# Editing a minibinder against NAD(P)H-dependent oxidoreductase subunit E

The target is NAD(P)H-dependent oxidoreductase subunit E from a Syntrophobacteraceae bacterium.

Target sequence: MSVEDIARRWLGQLGMVTGALHELQEQFGYIDEGALNQLAAALQTPVSQFYGVATFYAAFRLKPRGQHHLEVCHGTACHIRGAATLTQRLERELRVTCGETTADRVYSLEPIRCLGCCGLAPVVRLDGVIHGRQTHHRIGRLLRSLHGEEHHDGKAEH

Starting binder: GNYLSDKEEMAELEEERDELFKMMAKYGESKENIKRAEKIIEEKGKSPEDMKIRVNALKDLLNSLIAKKEAAQ

Co-folded model of the target and the binder:
Amino acid sequence: MSVEDIARRWLGQLGMVTGALHELQEQFGYIDEGALNQLAAALQTPVSQFYGVATFYAAFRLKPRGQHHLEVCHGTACHIRGAATLTQRLERELRVTCGETTADRVYSLEPIRCLGCCGLAPVVRLDGVIHGRQTHHRIGRLLRSLHGEEHHDGKAEH
Amino acid sequence: GNYLSDKEEMAELEEERDELFKMMAKYGESKENIKRAEKIIEEKGKSPEDMKIRVNALKDLLNSLIAKKEAAQ
Repeated sequence: MSVEDIARRWLGQLGMVTGALHELQEQFGYIDEGALNQLAAALQTPVSQFYGVATFYAAFRLKPRGQHHLEVCHGTACHIRGAATLTQRLERELRVTCGETTADRVYSLEPIRCLGCCGLAPVVRLDGVIHGRQTHHRIGRLLRSLHGEEHHDGKAEH
Repeated sequence: GNYLSDKEEMAELEEERDELFKMMAKYGESKENIKRAEKIIEEKGKSPEDMKIRVNALKDLLNSLIAKKEAAQ
């Protein structure tokens, strides 16, 4: 259950870094930076090796997710000239840096690779649902509706 | 640093990377995961130092695949 227990289990094993990462994520729900630093030290392995492995698999999560997870498409062949600007807008509105989760754990924001949409305006994926042709206005409305309680059209209280 | 030495080192690391991808596919790694790794290496493996980190990560992934296959036998 502890980082030390994970380290004792994996020290010297084949696929040590990959296996320890899986158990760390099962324990914490994501790859917590502090826990990973402890694990890397216990396994006498540079933390960069763990990040190298963790970035190859989509299944590894490096940050906790918020109640609502937003992903902005930044694909190389994709159409998102405005993705950086939309991301900056979301960072300001949510008070979060891309790749992070808000302090209240309501929102998380990440870049995502090309989704294959040829629709054109920045594509945003919210909680696994693709929203094409997103504008700054549409995103603002979506966030406001999700910030309220799950009572449709109910007043949001803070 | 030595520009020609860096190019020669990168070529050797890229060859090793390609062999590791072949072995990962042989041991059952999905095409999706290999494509993801290829793209990450293209984006982040710009120097011999960065490429070494990526190659070492591929080696650990291959070892994990080998261990899983042998345990299933």

Nothing here rests on measurement: every structure and every effect on binding is a computed prediction.

## Trial 1: R54Y

With R54Y, predicted binding goes up. Position 54 sits in the binder's third helix, where arginine lies against the target's F56. Tyrosine keeps that contact, and its ring is plausibly a better partner for phenylalanine than a flexible, charged chain. The gain comes even though the binder's R36 loses some contact with the target's F56 and Y57, and the binder's I40 slips away from the target's T55. The variant becomes the baseline, the best design so far, on which the next edit is made.

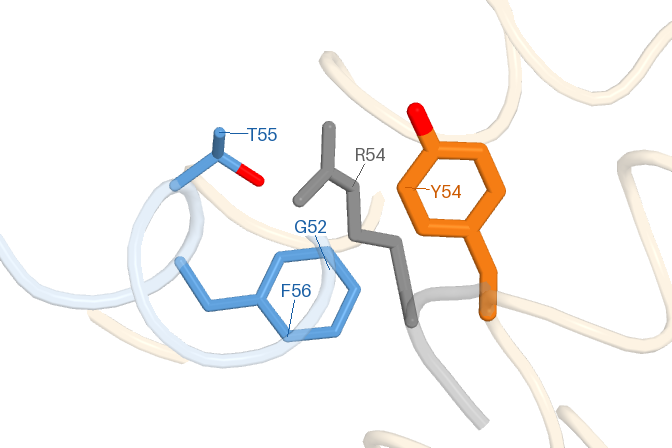
R54Y beside the target's G52, T55 and F56, with the old side chain in gray, the new one in orange and target residues in blue. In every panel, a dashed line is a polar contact in that particular model; the text counts only contacts that most of the models share.

## Trial 2: L61K

L61K leaves the binder a far weaker one in the prediction. Leucine 61, in the third helix, nestles among the target's T18, V53, F56 and Y57. With lysine there, the model finds no reliable way to dock the binder. The likely problem is a charge pushed into a largely nonpolar patch, where it would give up water without gaining a partner. Leucine stays.

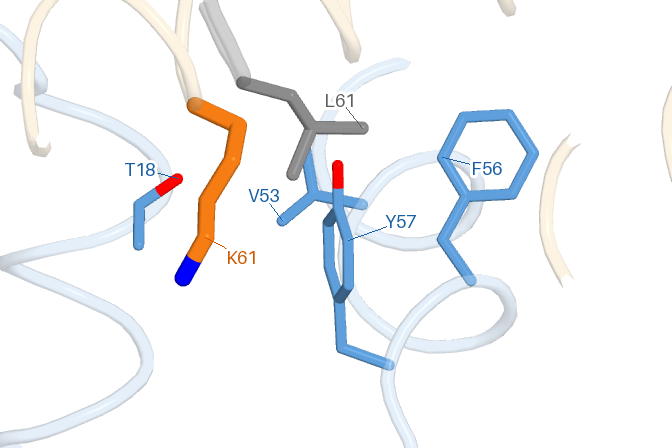
L61K with the target's T18, V53, F56 and Y57.

## Trial 3: A37V

The A37V substitution is roughly neutral for predicted affinity. Alanine 37, in the binder's second helix, touches the target's F56, and valine does too. The binder's K44 also picks up a contact with the target's T55, to no clear benefit. There seems to be room for a larger nonpolar side chain here, but the edit is not kept.

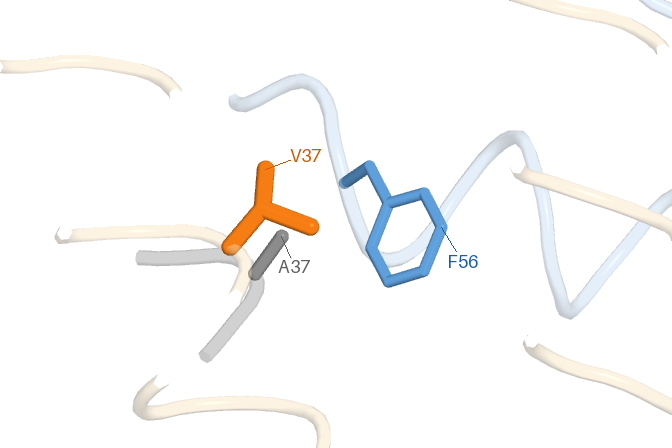
A37V next to the target's F56.

## Trial 4: E32D

Modeling E32D appears to leave binding essentially unaffected. Neither glutamate nor aspartate at this position in the binder's second helix makes a lasting contact with the target. Shortening the side chain while keeping its charge seems to matter little, and the baseline keeps E32.

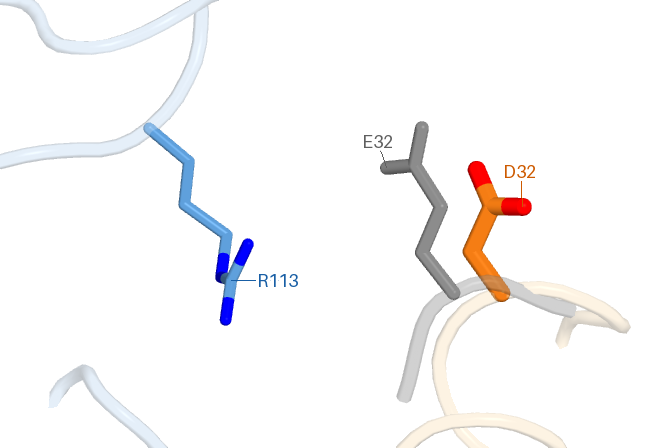
E32D and the target's R113.

## Trial 5: S64H

The S64H variant shows better predicted binding. Serine 64, in the binder's third helix, rests against the target's T18, and histidine has the same partner. Its ring offers more surface while remaining polar, so it may cover this spot more fully than serine can. H64 joins the baseline.

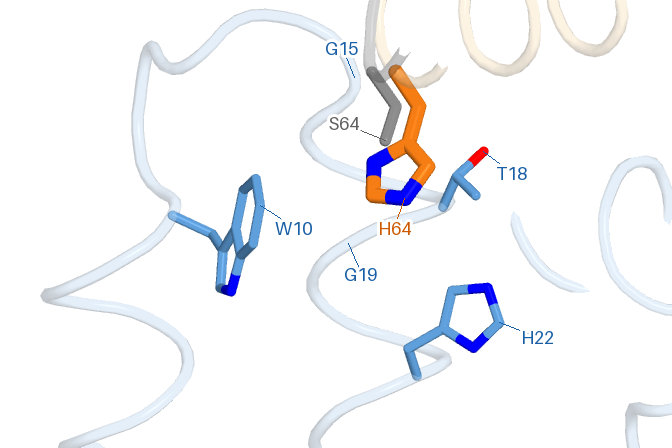
S64H among the target's W10, G15, T18, G19 and H22.

## Trial 6: E19R

The E19R variant looks, in the model, like a better binder than the baseline. Position 19 is in the binder's first helix and has no persistent contact with the target before or after, so contacts do not explain the gain. Reversing the charge could affect the binder's own fold or its long-range electrostatics, but that is conjecture. R19 is carried forward.

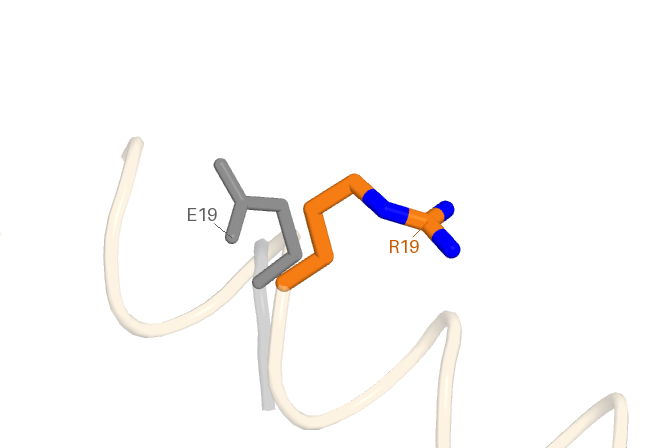
E19R, with no target residue near enough to draw.

## Trial 7: K52Q

With K52Q, predicted binding goes down. The binder's residue 52 belongs to the third helix, but neither lysine nor glutamine engages the target consistently. The edit removes a positive charge, though nothing at the interface accounts for the loss. The baseline retains K52.

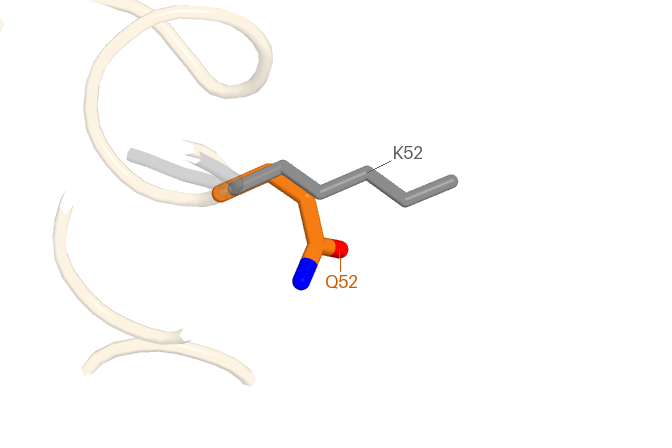
K52Q, with no target residue within drawing range.

## Trial 8: F21Y+N33M+L61M

F21Y+N33M+L61M is predicted to make the binder stronger. Residue 21, in the first helix, stays out of the interface. In the second helix, N33 touches the target's Y57, whereas M33 reaches both F56 and Y57, a sensible setting for a long nonpolar chain.

M61 holds on to those same aromatic residues but gives up leucine's contacts with the target's T18 and V53. The binder's loop residue E29 also stops resting against the target's Y57. Methionine may fit well around the rings, but no single edit can be credited. All three enter the baseline.

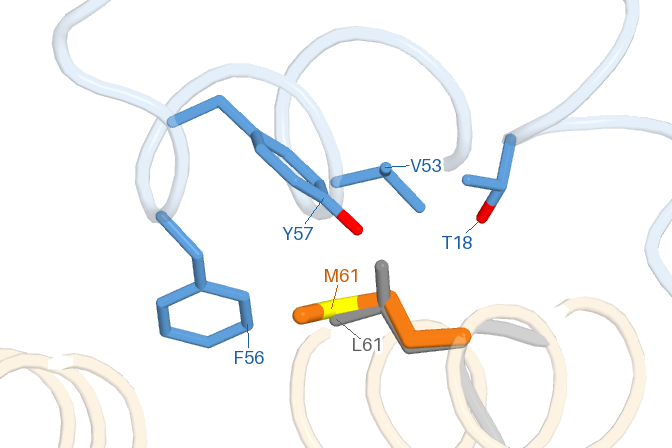
L61M with the target's T18, V53, F56 and Y57.

## Trial 9: R17K

The R17K substitution has about no effect on computed affinity. It swaps one positive side chain for another in the binder's first helix, and neither holds a contact with the target. The binder's M33 loses touch with the target's F56 in this variant, apparently at little cost. R17 remains.

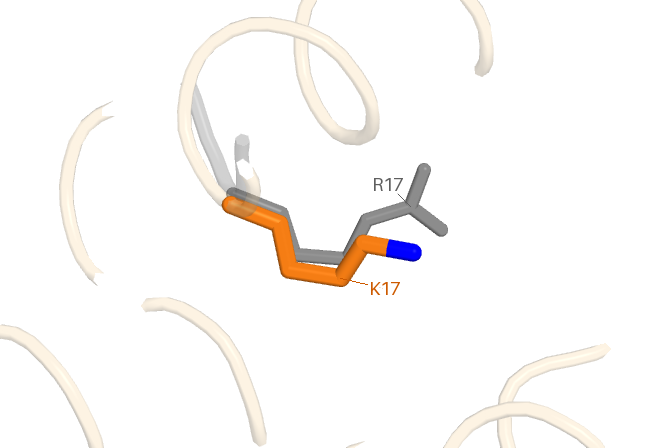
R17K, with no target residue close enough to show.

## Trial 10: A57Y

When A57Y is modeled, it appears to impair binding severely. The binder's A57, in the third helix, fits against the target's G52, V53 and F56. With tyrosine in its place, no credible complex emerges. A methyl group facing a glycine lets two helices approach closely, and a large ring probably forces them apart. Alanine is kept.

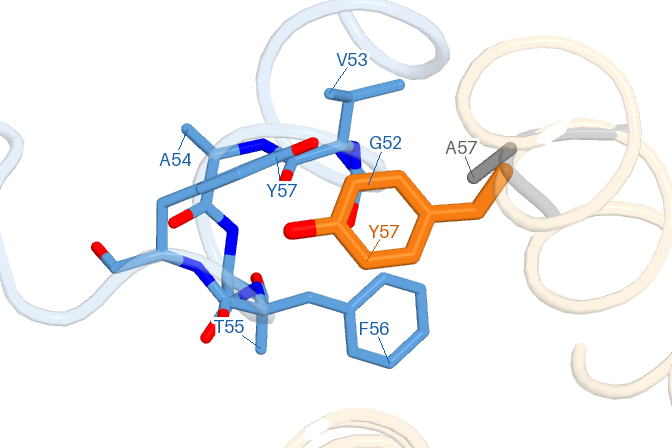
A57Y overlaid on the earlier design's pose, with the target's G52, V53, A54, T55, F56 and Y57.

## Trial 11: L58F

The L58F variant shows poorer predicted binding. Leucine 58, in the binder's third helix, touches the target's F56, and phenylalanine does the same, so the contacts offer no clear explanation. The rigid ring may fit awkwardly among the binder side chains already gathered there. Placing another aromatic residue beside the target's F56 is no guarantee of a gain, and the edit is dropped.

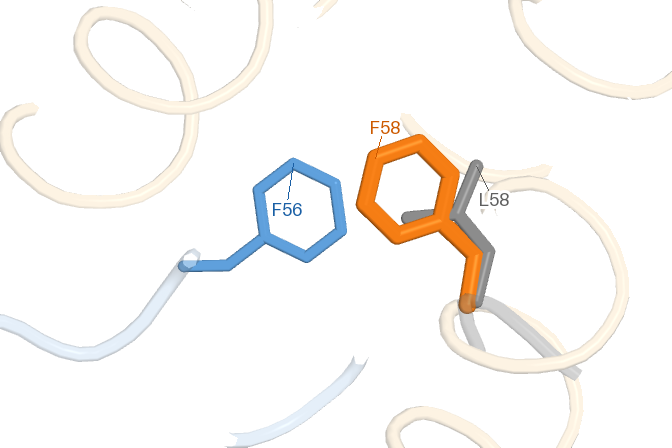
L58F beside the target's F56.

## Trial 12: L58F+M61Q+A67E

The L58F+M61Q+A67E variant is predicted to be a much worse binder than the baseline. All three positions lie in the third helix: L58 meets the target's F56, M61 meets its F56 and Y57, and A67 only grazes its L14. The variant has no dependable docked structure.

L58F is already unfavorable alone, and glutamine at 61 would put a polar amide against aromatic rings. That may deepen the loss, but its share cannot be separated from that of A67E. None of the edits is kept.

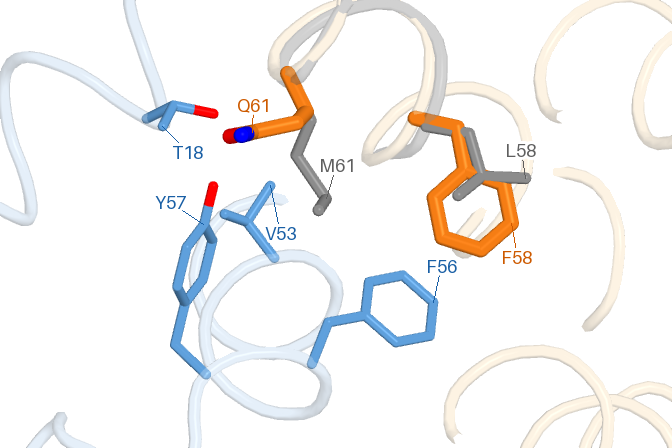
M61Q and L58F overlaid on the earlier design's pose, with the target's T18, V53, F56 and Y57.

## Trial 13: M61D

With M61D, predicted binding drops sharply. Methionine lies against the target's F56 and Y57, while aspartate leaves the model unable to place the binder with confidence. Charges of both signs have now fared badly at 61, where leucine and methionine are accepted. That points to a need for nonpolar packing, and M61 stays.

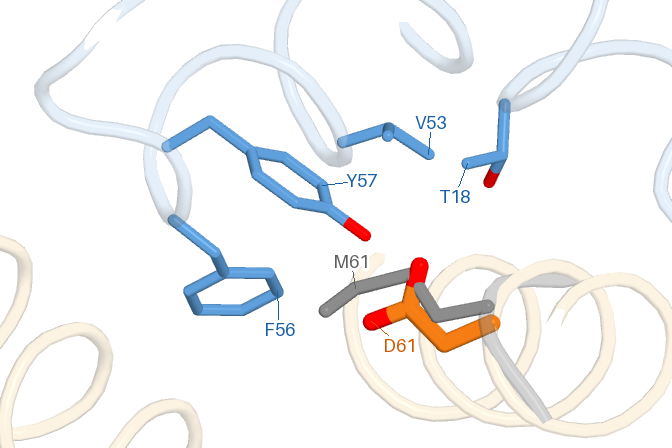
M61D overlaid on the earlier design's pose, with the target's T18, V53, F56 and Y57.

## Trial 14: L58R+D60P+M61Y+A67I

L58R+D60P+M61Y+A67I leaves a binder that is expected to be far weaker, and no trustworthy pose is found. The edits replace L58 and M61 at the target's aromatic patch, along with A67 at the fringe by its L14.

They also remove the binder's D60, which touches the target's G15 and V17 and forms hydrogen bonds to the backbone of M16, V17 and T18 and to the T18 side chain. Proline cannot reproduce these bonds and tends to disrupt a helix. It is a natural suspect, but four simultaneous edits leave the cause open. The baseline is unchanged.

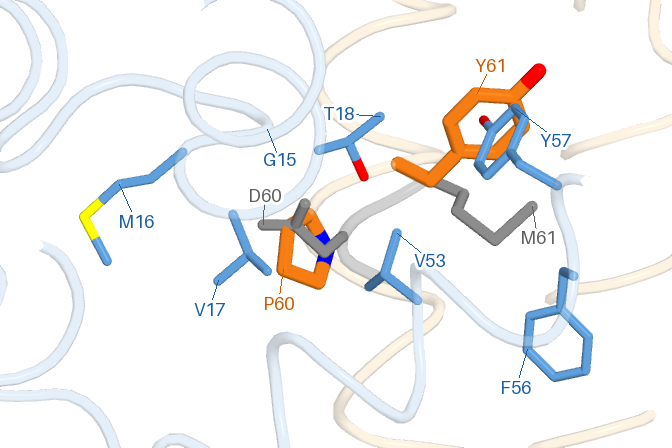
M61Y and D60P overlaid on the earlier design's pose, with the target's G15, M16, V17, T18, V53, F56 and Y57.

## Trial 15: R36K

The R36K substitution reduces predicted affinity for the target. From the binder's second helix, R36 forms a hydrogen bond to the backbone of the target's F56. Lysine loses it and only brushes the target's T55, F56, Y57 and A58. Since the charge is the same, the reach and bonding geometry of arginine's guanidinium group probably make the difference. R36 is retained.

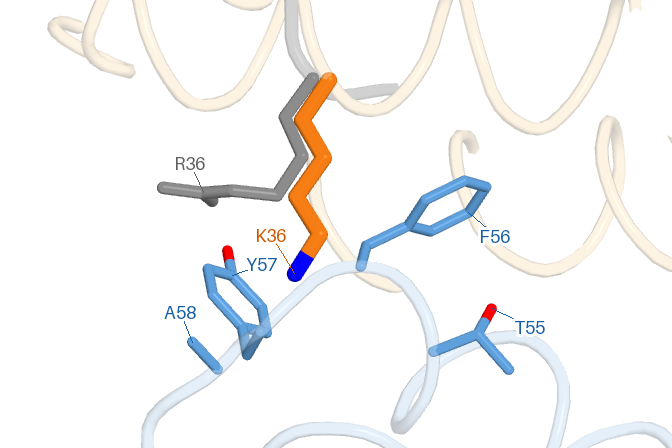
R36K with the target's T55, F56, Y57 and A58.

## Trial 16: N2P+A37M+D50E+L58Q

Modeled together, N2P+A37M+D50E+L58Q appear to enhance binding. The binder's positions 2, in the first helix, and 50, in the third, have no regular contact with the target in either form. M37 keeps alanine's contact with the target's F56 while offering a larger, flexible nonpolar surface. Q58 lets go of that ring, and the binder's M61 gains contact with the target's T18.

The side chains around the target's F56 may have found a better arrangement, although no edit is isolated. The result does suggest that contact from position 58 is dispensable in this setting. All four edits pass into the baseline.

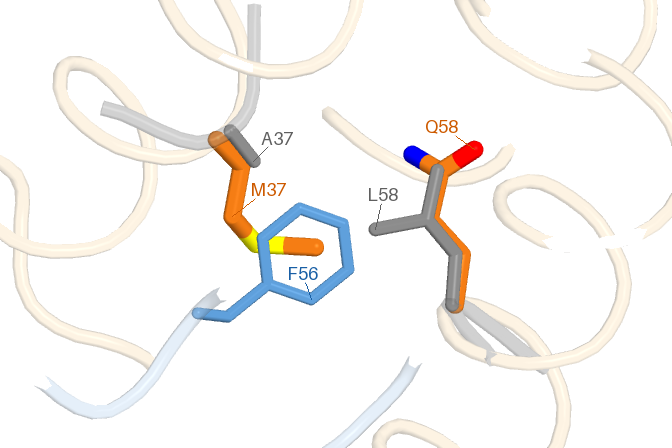
A37M and L58Q around the target's F56.

## Trial 17: D60W

The D60W variant shows much poorer predicted binding. The binder's D60 sits at the start of a target helix, bonding to the backbone of M16, V17 and T18. Backbone NH groups are exposed at such a helix end, which suits a small, negative acceptor.

Tryptophan touches the target's G15, M16, V17, Q49 and V53 and forms a hydrogen bond to Q49, while its backbone bonds to T18. But aspartate's network is gone, the binder shifts, and its R36 loses a bond to the backbone of the target's T55. Broader contact apparently cannot replace well-placed hydrogen bonds, so D60 stays.

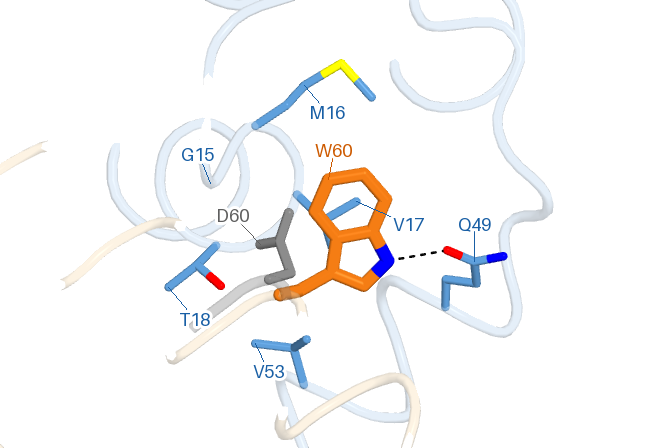
D60W with the target's G15, M16, V17, T18, Q49 and V53.

## Trial 18: A57S

The A57S variant looks far worse than the baseline in predicted binding. The binder's A57 now rests on the target's V53 and F56, and with serine no convincing docking is found. Serine is hardly larger than alanine, so the likely cost is burying a hydroxyl against nonpolar groups. Taken with A57Y, this suggests the position must be both small and nonpolar. Alanine remains.

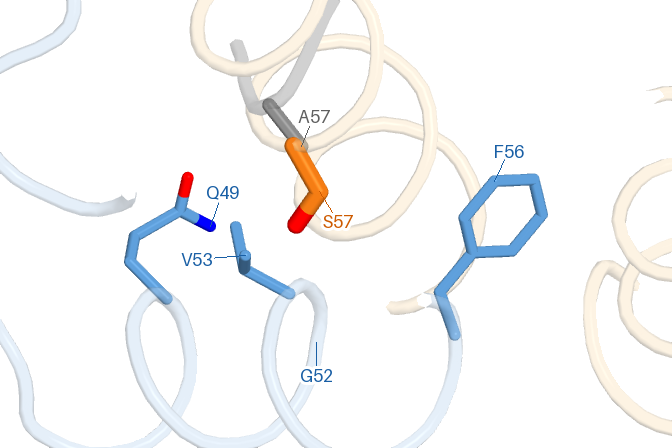
A57S with the target's Q49, G52, V53 and F56.

## Trial 19: I40Y+I53E+A57F+A67S

With I40Y+I53E+A57F+A67S, predicted binding falls steeply, and the model cannot settle on a complex. In the baseline, the binder's I40, in the second helix, meets the target's T55 and F56. In the third helix, I53 touches the target's S48, A57 its V53 and F56, and A67 just skims its L14.

Phenylalanine at 57 probably crowds the interface, as tyrosine seems to. The added bulk at 40 and the new charge at 53 could also contribute, and the effects cannot be told apart. The edits are discarded.

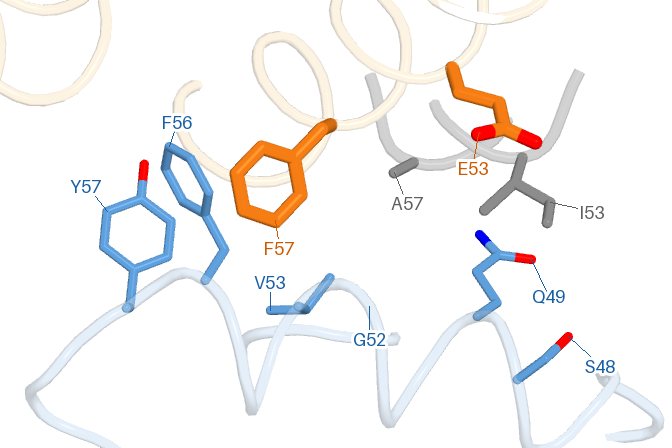
A57F and I53E overlaid on the earlier design's pose, with the target's S48, Q49, G52, V53, F56 and Y57.

## The final design

The best design is the baseline established in trial 16. It carries N2P+E19R+F21Y+N33M+A37M+D50E+R54Y+L58Q+L61M+S64H and is predicted to bind far better than the starting binder, with a confidently modeled interface.

Final binder: GPYLSDKEEMAELEEERDRLYKMMAKYGESKEMIKRMEKIIEEKGKSPEEMKIYVNAQKDMLNHLIAKKEAAQ

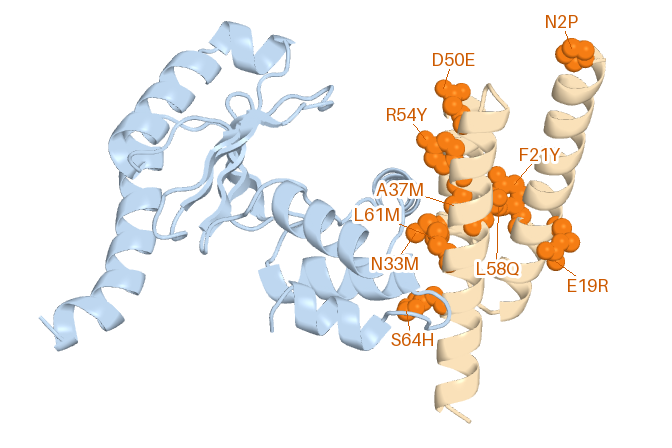
The whole final complex, with the target in pale blue, the binder in pale orange and side chains that differ from the start as orange spheres.

## What this target wants from a binder

The predictions favor a largely nonpolar cradle around the target's F56, built from the binder's M33, M37, I40, I41, Y54, A57 and M61. Position 57 is best left as alanine. Position 61 suits leucine or methionine, and in the final model M61 spans the target's T18, V53, F56 and Y57. Tyrosine is favored over arginine at 54, and 37 accommodates several nonpolar sizes.

They also favor polar anchors on the target's backbone: aspartate at binder position 60 for M16, V17 and T18, and arginine at 36 for T55 and F56. Nearby, histidine is preferred to serine at 64, and in the final model it touches the target's W10 and T18.

The changes to avoid, by these predictions, are charge at binder position 61, bulk or polarity at 57, phenylalanine at 58, and replacing either anchor. Away from the interface, R19 and K52 are also favored, for reasons the contacts do not reveal.